Side-chain preferences of a nanobody against ubiquitin-related modifier 1

An aspartate in a loop of the target, ubiquitin-related modifier 1 from Dikarya, places a negative charge beside the leucine and valine side chains of neighbouring strands. The binder directed at this mixed surface is a nanobody of 122 residues. All structures and outcomes described here are computed, so each ranking reflects a prediction and not a measurement.

The target sequence is MTAESADAGEKINLVVEFSGGLEMLFSDQRRHKISIPAVNKEGKPATIASLIGYLCENTMKDSRKELFILDGHLRPGILALINDADWELEGEEAYEVQSGDNILFVSTLHGG

The starting nanobody is EVQLVESGGGVVQPGGSLRLSCAASGFTYNLLLMYWYRQAAGIERELIASITKGGGIFYADSVKGRFTISRDNSENTMYLQMNSLRAEDTGLYYCVKIDRDPELGGRVVEVWGQGTLVTVSS

This is the structural model for those sequences.
């Protein structure tokens, strides 16, 4: 079996939106159309956790990652909506993303 | 165009109660999230409480157990019931709405109110 890189395979096309000031970490752009690998580094389907990592590595243009991710997870006080539903109802970081999904991150716990 | 109008602020004694209201004065499209900030002099804005379309609720530790966020049946008006008020609760309270605007292609928009002043006199 070849050890071919999974990032050369199928992609998931997403719309990612930021609000509550988070957009400043992402070039002051509130809405992003992105494509991520459909399979993560462990060979499993991509999830919200995969998306968060991708955003930090590829889309974020600000060095202050702690305003978005903390201890390997979405920073407490940032809400995530998956297709306008609270991510808590969808499985949070474990939700398997699908092409056409809209993911909205809103910071609700920042002091300005 | 949507505007938010806060009301219910005023002057109260420590230990008193107030109920703030935040009403949308225009058409609401796809309400995703509503929340309250407060701004005290010399302090950065603090998120107090939020409520999502699905009813998910969050409270800041500083108000947990004392404040209650809710909304009416139409989901156009949000309330903040503030009990056991303290001097440090003094500040300008803003409501914020996150909505989708179909006339802007479903783009997420943030709408802010003008604020309502709460003063807790010691």
């Amino acid at each position: 079996m070849t050890a071919e890189s999974a990032d050369a395979g199928e992609k998931i096309n997403l719309v990612v939106e930021f609000s509550g000031g988070l957009e400043m970490l992402f070039s002051d752009q509130r809405r992003h159309k992105i494509s991520i690998p459909a399979v993560n580094k462990e060979g499993k389907p991509a999830t919200i956790a995969s998306l968060i990592g991708y955003l930090c590595e590829n889309t974020m243009k600000d060095s202050r990652k702690e305003l978005f991710i903390l201890d390997g997870h979405l920073r407490p006080g940032i809400l995530a909506l998956i297709n306008d539903a609270d991510w808590e109802l969808e499985g949070e970081e474990a939700y398997e993303v699908q092409s056409g999904d809209n993911i909205l991150f809103v910071s609700t716990l920042h002091g300005g | 165009e949507v505007q938010l109008v806060e009301s219910g602020g005023g002057v109260v004694q420590p230990g008193g109660s107030l109920r703030l209201s935040c009403a949308a004065s225009g058409f609401t499209y796809n309400l995703l999230l509503m929340y309250w900030y407060r701004q005290a002099a010399g302090i950065e804005r603090e998120l107090i409480a939020s409520i999502t379309k699905g009813g998910g609720i969050f409270y800041a530790d500083s108000v947990k157990g004392r404040f209650t966020i809710s909304r009416d049946n139409s989901e156009n008006t949000m309330y903040l019931q503030m009990n056991s008020l303290r001097a440090e609760d003094t500040g300008l309270y803003y409501c914020v709405k996150i909505d989708r605007d179909p006339e802007l292609g479903g783009r997420v928009v943030e709408v802010w109110g003008q604020g309502t002043l709460v003063t807790v006199s010691s």

Numbering is sequential along each chain and follows no antibody scheme. In the starting model, CDR1 meets target Asp84 through Asn30 and Leu32, while its Leu33 rests on target Leu79 and Val106. From CDR3, Arg100 pairs with target Glu17 and Asp84, and Glu110 hydrogen-bonds to target Ser19 and the Gly20 backbone. Each variant is made from the best nanobody so far, called the parent, and compared with it.

The first variant changes Tyr35 to Ala and Arg100 to Tyr, and it ranks far lower. In the parent, Tyr35 lies against target Thr108, and Arg100 adds a hydrogen bond with target Asn102 to its salt bridges. The variant cannot be placed reliably on the target. Loss of the positive charge is a plausible cause, although the mutations cannot be separated.

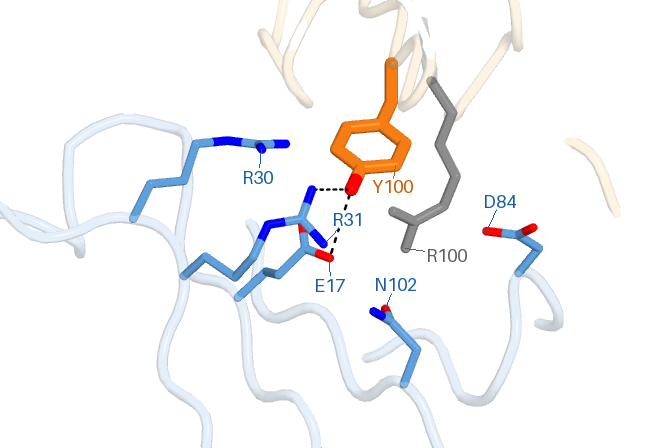
Arg100 to Tyr is shown near target Glu17, Asp84 and Asn102, with the old side chain gray, the new one orange and target residues blue. These views use one predicted model apiece and draw its polar contacts as dashes; only those that persist from model to model count as bonds in the text.

Changing Tyr35 to Arg and Thr52 to Ser leaves computed binding about the same. Arg35 exchanges the contact with target Thr108 for one with Leu79 and a salt bridge to Asp86. In CDR2, Ser52 hydrogen-bonds to the target Asp86 backbone, whereas threonine only grazes the surface. The nanobody also shifts, costing Asn30 its bond to target Asp84 and Leu33 its contact with target Leu79. Gains and losses may cancel, and the parent is retained.

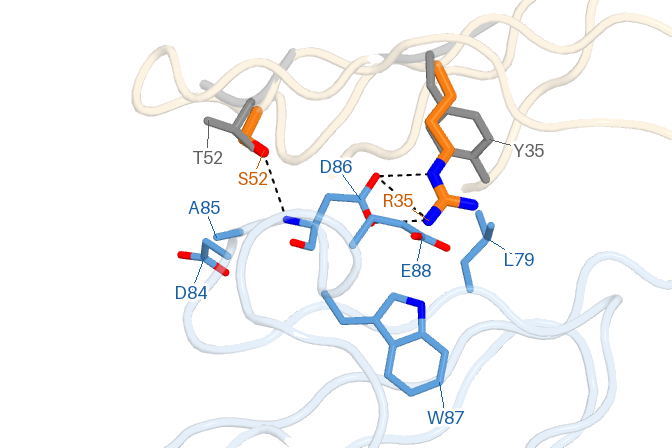
Tyr35 to Arg and Thr52 to Ser appear near target Leu79, Asp84 and Asp86, with the old binder laid onto the new pose.

With Phe58 to Lys and Val108 to Ala, computed binding goes up. Phe58 in CDR2 touches target Leu109, whereas lysine lies along target Leu79 and forms a salt bridge with Asp86, a setting suited to a hydrocarbon chain with a charged tip. In CDR3, valine's packing against target Glu17 and Leu104 gives way to a hydrogen bond from the Ala108 backbone to Glu17. Binder Tyr35 also gains contact with target Val106. Either mutation could be responsible, and both pass into the new parent.

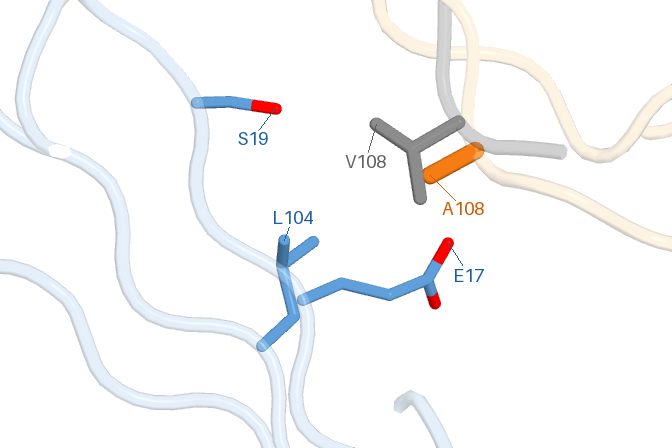
Val108 to Ala is shown with target Glu17, Ser19 and Leu104.

A variant carrying Leu32 to His and Tyr35 to Gln ranks much lower. The parent sets Leu32 against target Leu81 and Asp84, and Tyr35 against target Val106. More polar side chains may cover this largely nonpolar patch poorly, but no dependable model of the complex is available to show it.

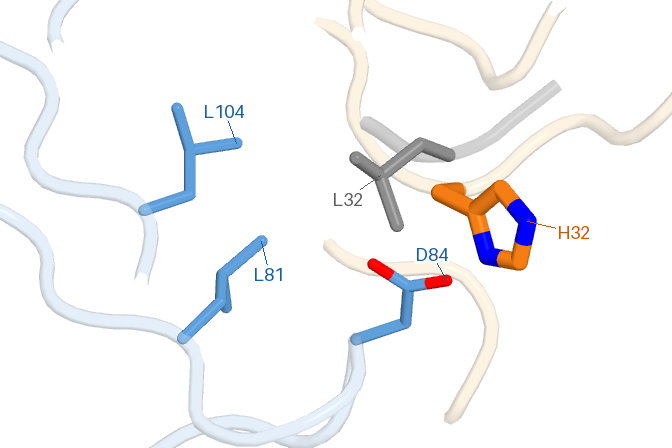
Leu32 to His is drawn beside target Leu81, Asp84 and Leu104.

Mutating Arg100 to His and Ala108 to His sends computed binding sharply down. The variant's contacts are too uncertain to describe. Histidine is shorter than arginine and mostly neutral, so it probably cannot bridge target Glu17 and Asp84, and a ring at binder position 108 might disturb the backbone bond to Glu17.

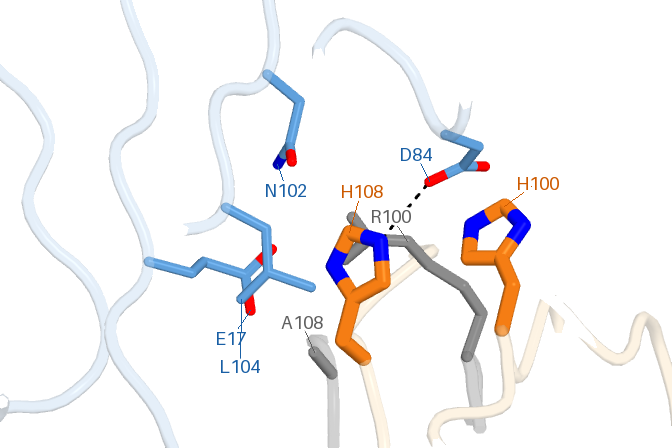
Ala108 to His and Arg100 to His appear with target Glu17, Asp84, Asn102 and Leu104.

Thr52 to Leu, paired with Arg100 to His, likewise ranks far below the parent. Thr52 makes only glancing contact with target Leu81, and the variant has no convincing bound arrangement. The recurring loss of Arg100 points to its salt bridges, though added bulk at position 52 could contribute.

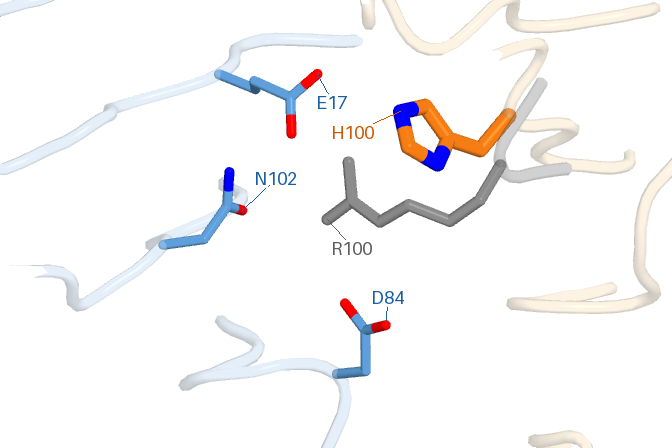
Arg100 to His is shown near target Glu17, Asp84 and Asn102, with the variant laid onto the parent's pose.

When the mutations are Tyr35 to Met and Arg100 to Lys, computed binding goes down. Methionine preserves the contact with target Val106. Lysine keeps the bonds to target Asp84 and Asn102 but not the salt bridge to Glu17, and binder Glu110 loses a hydrogen bond to target His110. This suggests that charge supplies only part of what arginine offers, since its broad guanidinium group can engage both acids.

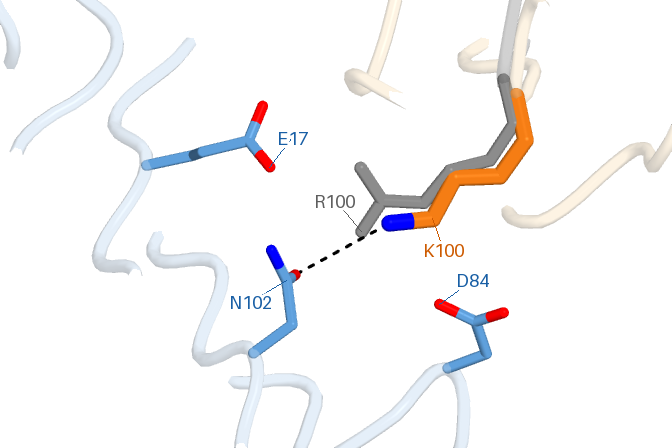
Arg100 to Lys is drawn among target Glu17, Asp84 and Asn102.

The combination of Ser50 to Gly and Ile98 to His ranks far lower. In the parent, Ser50 of CDR2 brushes target Leu79 and Ile98 of CDR3 sits against target Val106. The variant's position is unresolved, so a polar ring facing valine and a more flexible CDR2 both remain possible explanations.

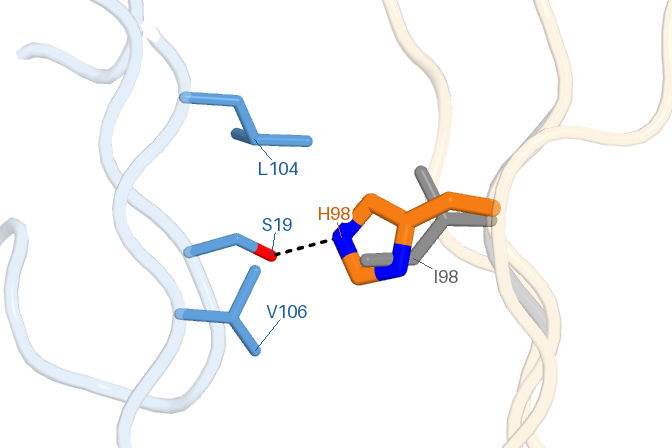
Ile98 to His appears with target Ser19, Leu104 and Val106.

Ile98 to Leu with Arg107 to Leu ranks about level with the parent. Leu98 maintains the contact with target Val106. Leu107 removes a positive charge from beside target Arg31 and lies against both that residue and target Arg30. However, binder Arg100 now approaches Arg31, and hydrogen bonds from Ala108 to target Glu17 and from Glu110 to target Gly20 disappear. The changes appear to offset one another, and neither mutation is kept.

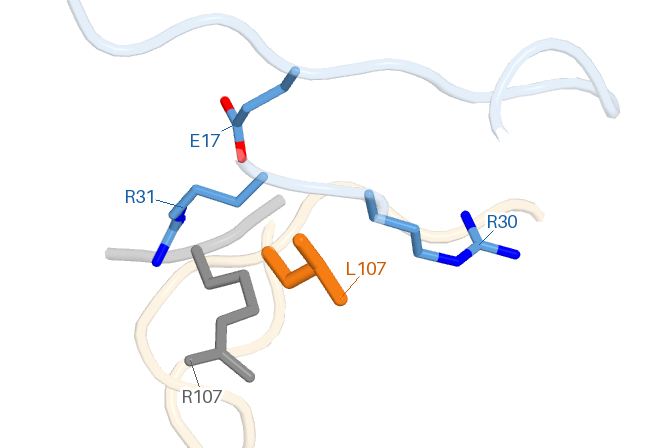
Arg107 to Leu is shown beside target Glu17, Arg30 and Arg31.

After Leu32 to Trp and Glu110 to Thr, computed binding falls steeply. The parent's Glu110 forms a salt bridge with target Arg30 and hydrogen bonds with target Ser19, Gly20 and His110, a network that a short, neutral threonine is unlikely to sustain. Tryptophan may also be too large for leucine's place against target Leu81 and Asp84. Without a trustworthy model of the variant, both ideas remain inferences.

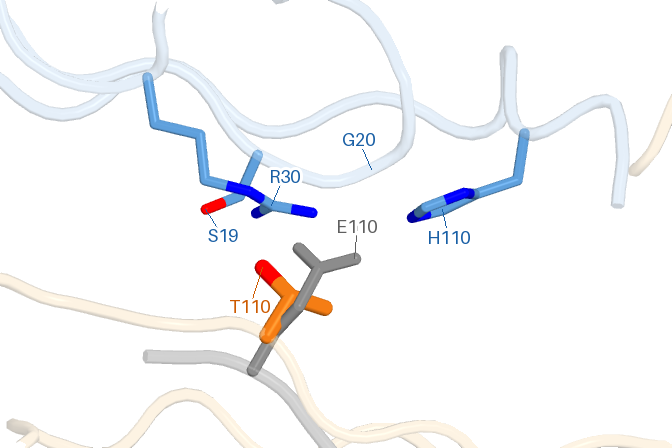
Glu110 to Thr appears near target Ser19, Gly20, Arg30 and His110, with the variant laid onto the parent's pose.

The variant with Tyr35 to Val and Gly56 to Ser ranks higher. Valine gives up tyrosine's packing against target Val106 and finds no stable partner, while Ser56 in CDR2 reaches target Asp86, where glycine has no lasting contact. An aromatic ring at position 35 thus seems dispensable. Because binder Leu33 and Glu110 also lose contacts, the interface explains the gain only in part. This variant becomes the parent.

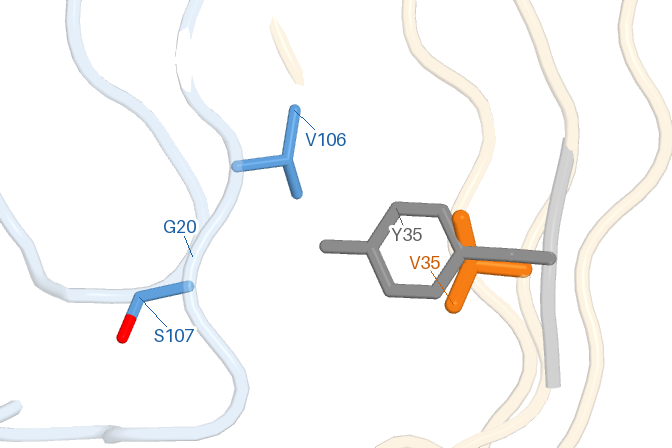
Tyr35 to Val is drawn with target Gly20, Val106 and Ser107.

Introducing Leu33 to Val and Arg107 to Tyr lowers computed binding. Position 33 switches from target Leu81 to Leu79, and framework Leu47 loses touch with target Thr108. Tyr107 still rests on target Arg31, now without a like charge. Poorer nonpolar packing may outweigh that relief, although the tyrosine cannot be excluded as a cause.

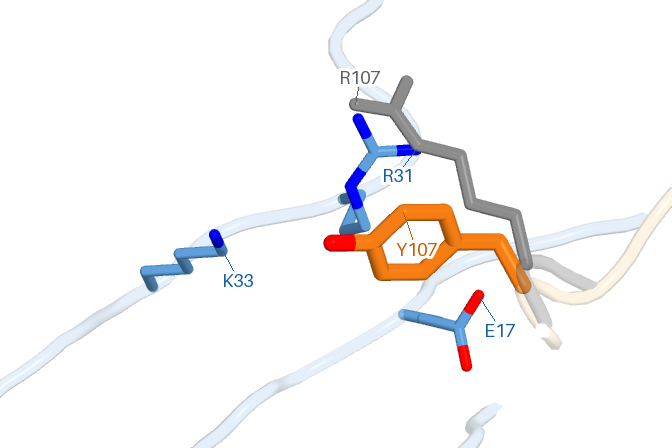
Arg107 to Tyr is shown near target Glu17, Arg31 and Lys33.

Ser56 to Arg together with Arg107 to Lys ranks lower. Where serine touches only target Asp86, Arg56 forms salt bridges with target Asp86 and Glu88 and reaches Leu89. Lys107 retains the contact with target Arg31. These contacts look favorable and do not account for the result.

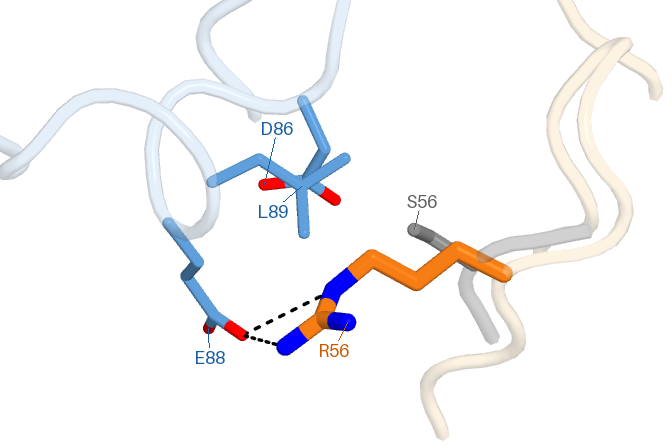
Ser56 to Arg appears beside target Asp86, Glu88 and Leu89.

Changing Leu32 to Ile and Ser56 to Tyr raises computed binding. Ile32 keeps the contact with target Asp84 and adds one with Leu104. Tyr56 extends beyond target Asp86 to cover the helical Glu88 and Leu89, and hydrogen-bonds to Glu88. A ring tipped with a hydroxyl plausibly suits this mixture of acidic and nonpolar groups, but the contributions are not isolated. The new parent carries both mutations.

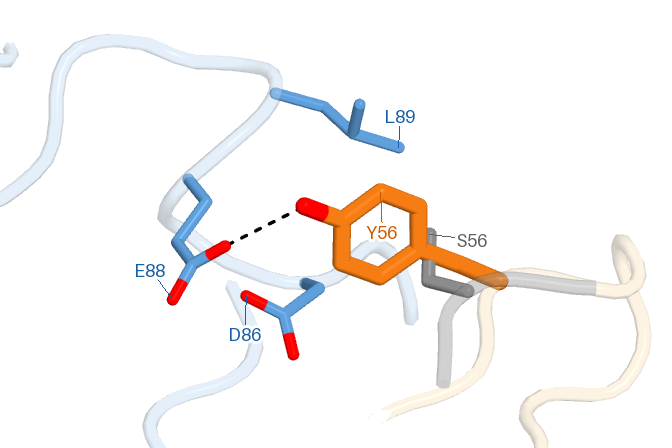
Ser56 to Tyr is drawn beside target Asp86, Glu88 and Leu89.

A variant with Ser50 to Val and Glu110 to Met ranks below this parent. Val50 sits more fully against target Leu79 than serine does. Met110, however, merely touches target Gly20, giving up glutamate's hydrogen bond to that backbone and its salt bridge with target Arg30. These polar losses are a likely cause, and framework Tyr37 also loses its bond to the backbone of target Ser107.

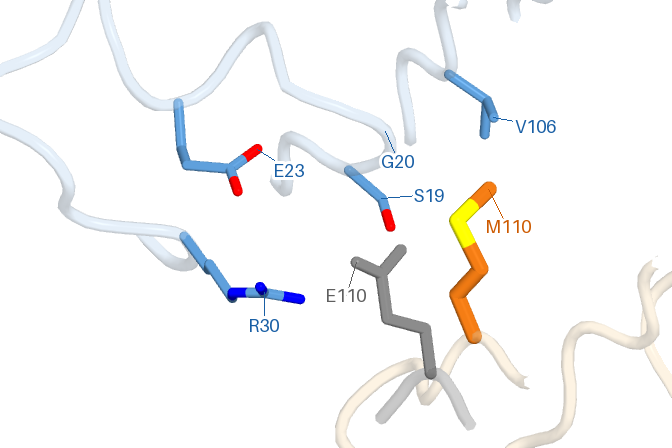
Glu110 to Met is shown with target Ser19, Gly20, Glu23 and Arg30.

With Ser50 to Arg and Gly106 to Ala, computed binding goes down. Arg50 lies on target Leu79 and pairs with Asp86 and Glu88, but binder Lys58 loses its hold on Asp86. The new charge may simply compete for an acid that is already engaged. Binder position 106 remains at the fringe of target Arg31.

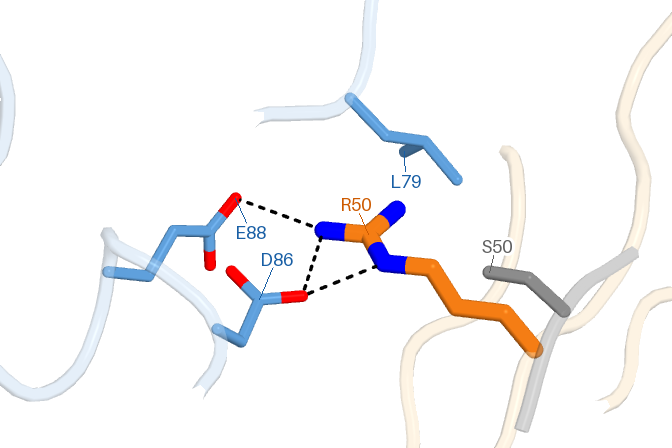
Ser50 to Arg appears near target Leu79, Asp86 and Glu88.

Mutating Lys58 to Asp and Gly105 to Glu produces a lower-ranking variant. Asp58 replaces the salt bridges to target Asp86 and Glu88 with a nearby negative charge. Glu105 gains a salt bridge to target Arg31, which glycine scarcely reaches, but this apparently does not make up for the expected repulsion.

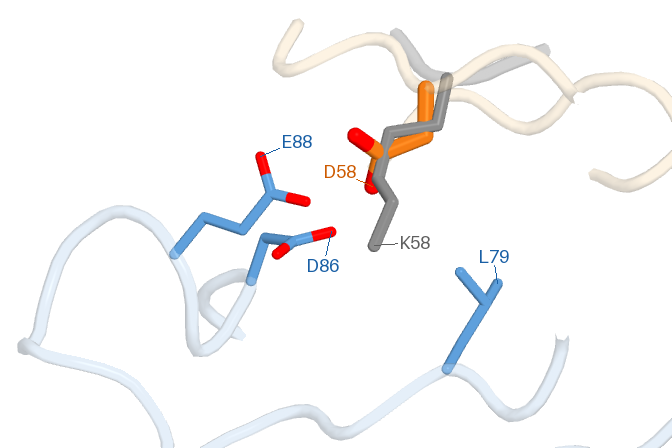
Lys58 to Asp is drawn with target Leu79, Asp86 and Glu88.

Lys58 to Arg with Leu104 to Lys leaves the ranking essentially unchanged. Arginine preserves the salt bridges to target Asp86 and Glu88, and binder position 104 has no persistent contact in either form. Either basic residue seems adequate at position 58, and the parent stands.

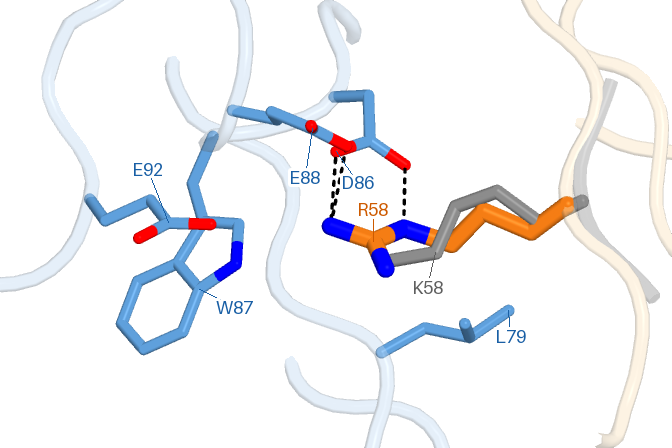
Lys58 to Arg is shown near target Leu79, Asp86 and Glu88.

The best design overall combines Leu32 to Ile, Tyr35 to Val, Gly56 to Tyr, Phe58 to Lys and Val108 to Ala. It ranks far higher than the start, and its interface is predicted with confidence.

Its sequence is EVQLVESGGGVVQPGGSLRLSCAASGFTYNLILMVWYRQAAGIERELIASITKGGYIKYADSVKGRFTISRDNSENTMYLQMNSLRAEDTGLYYCVKIDRDPELGGRAVEVWGQGTLVTVSS

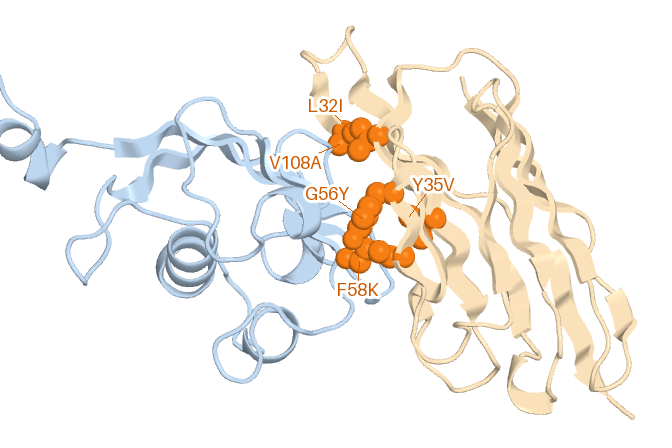
The whole final complex is shown with the target pale blue, the binder pale orange and the side chains that differ from the start as orange spheres.

The predictions favor a binder with precisely placed charges: arginine at position 100 between target Glu17 and Asp84, lysine or arginine at 58 facing target Asp86 and Glu88, and glutamate at 110 facing target Arg30 and the Gly20 backbone. Around these, they favor aliphatic side chains at binder positions 32, 33 and 98 over the target's strands, and tyrosine at 56 against its helix. Smaller residues suffice at binder positions 35 and 108.

Because the mutations come in pairs, each preference is an inference. With that limit, the predictions argue against replacing binder Arg100 or Glu110, making position 58 acidic, or placing histidine at 32 or 98 or tryptophan at 32. Serine is best left at position 50. Arginine at 50 or 56 appears only in lower-ranking variants, so additional salt bridges to the target's acidic patch do not by themselves ensure higher computed binding.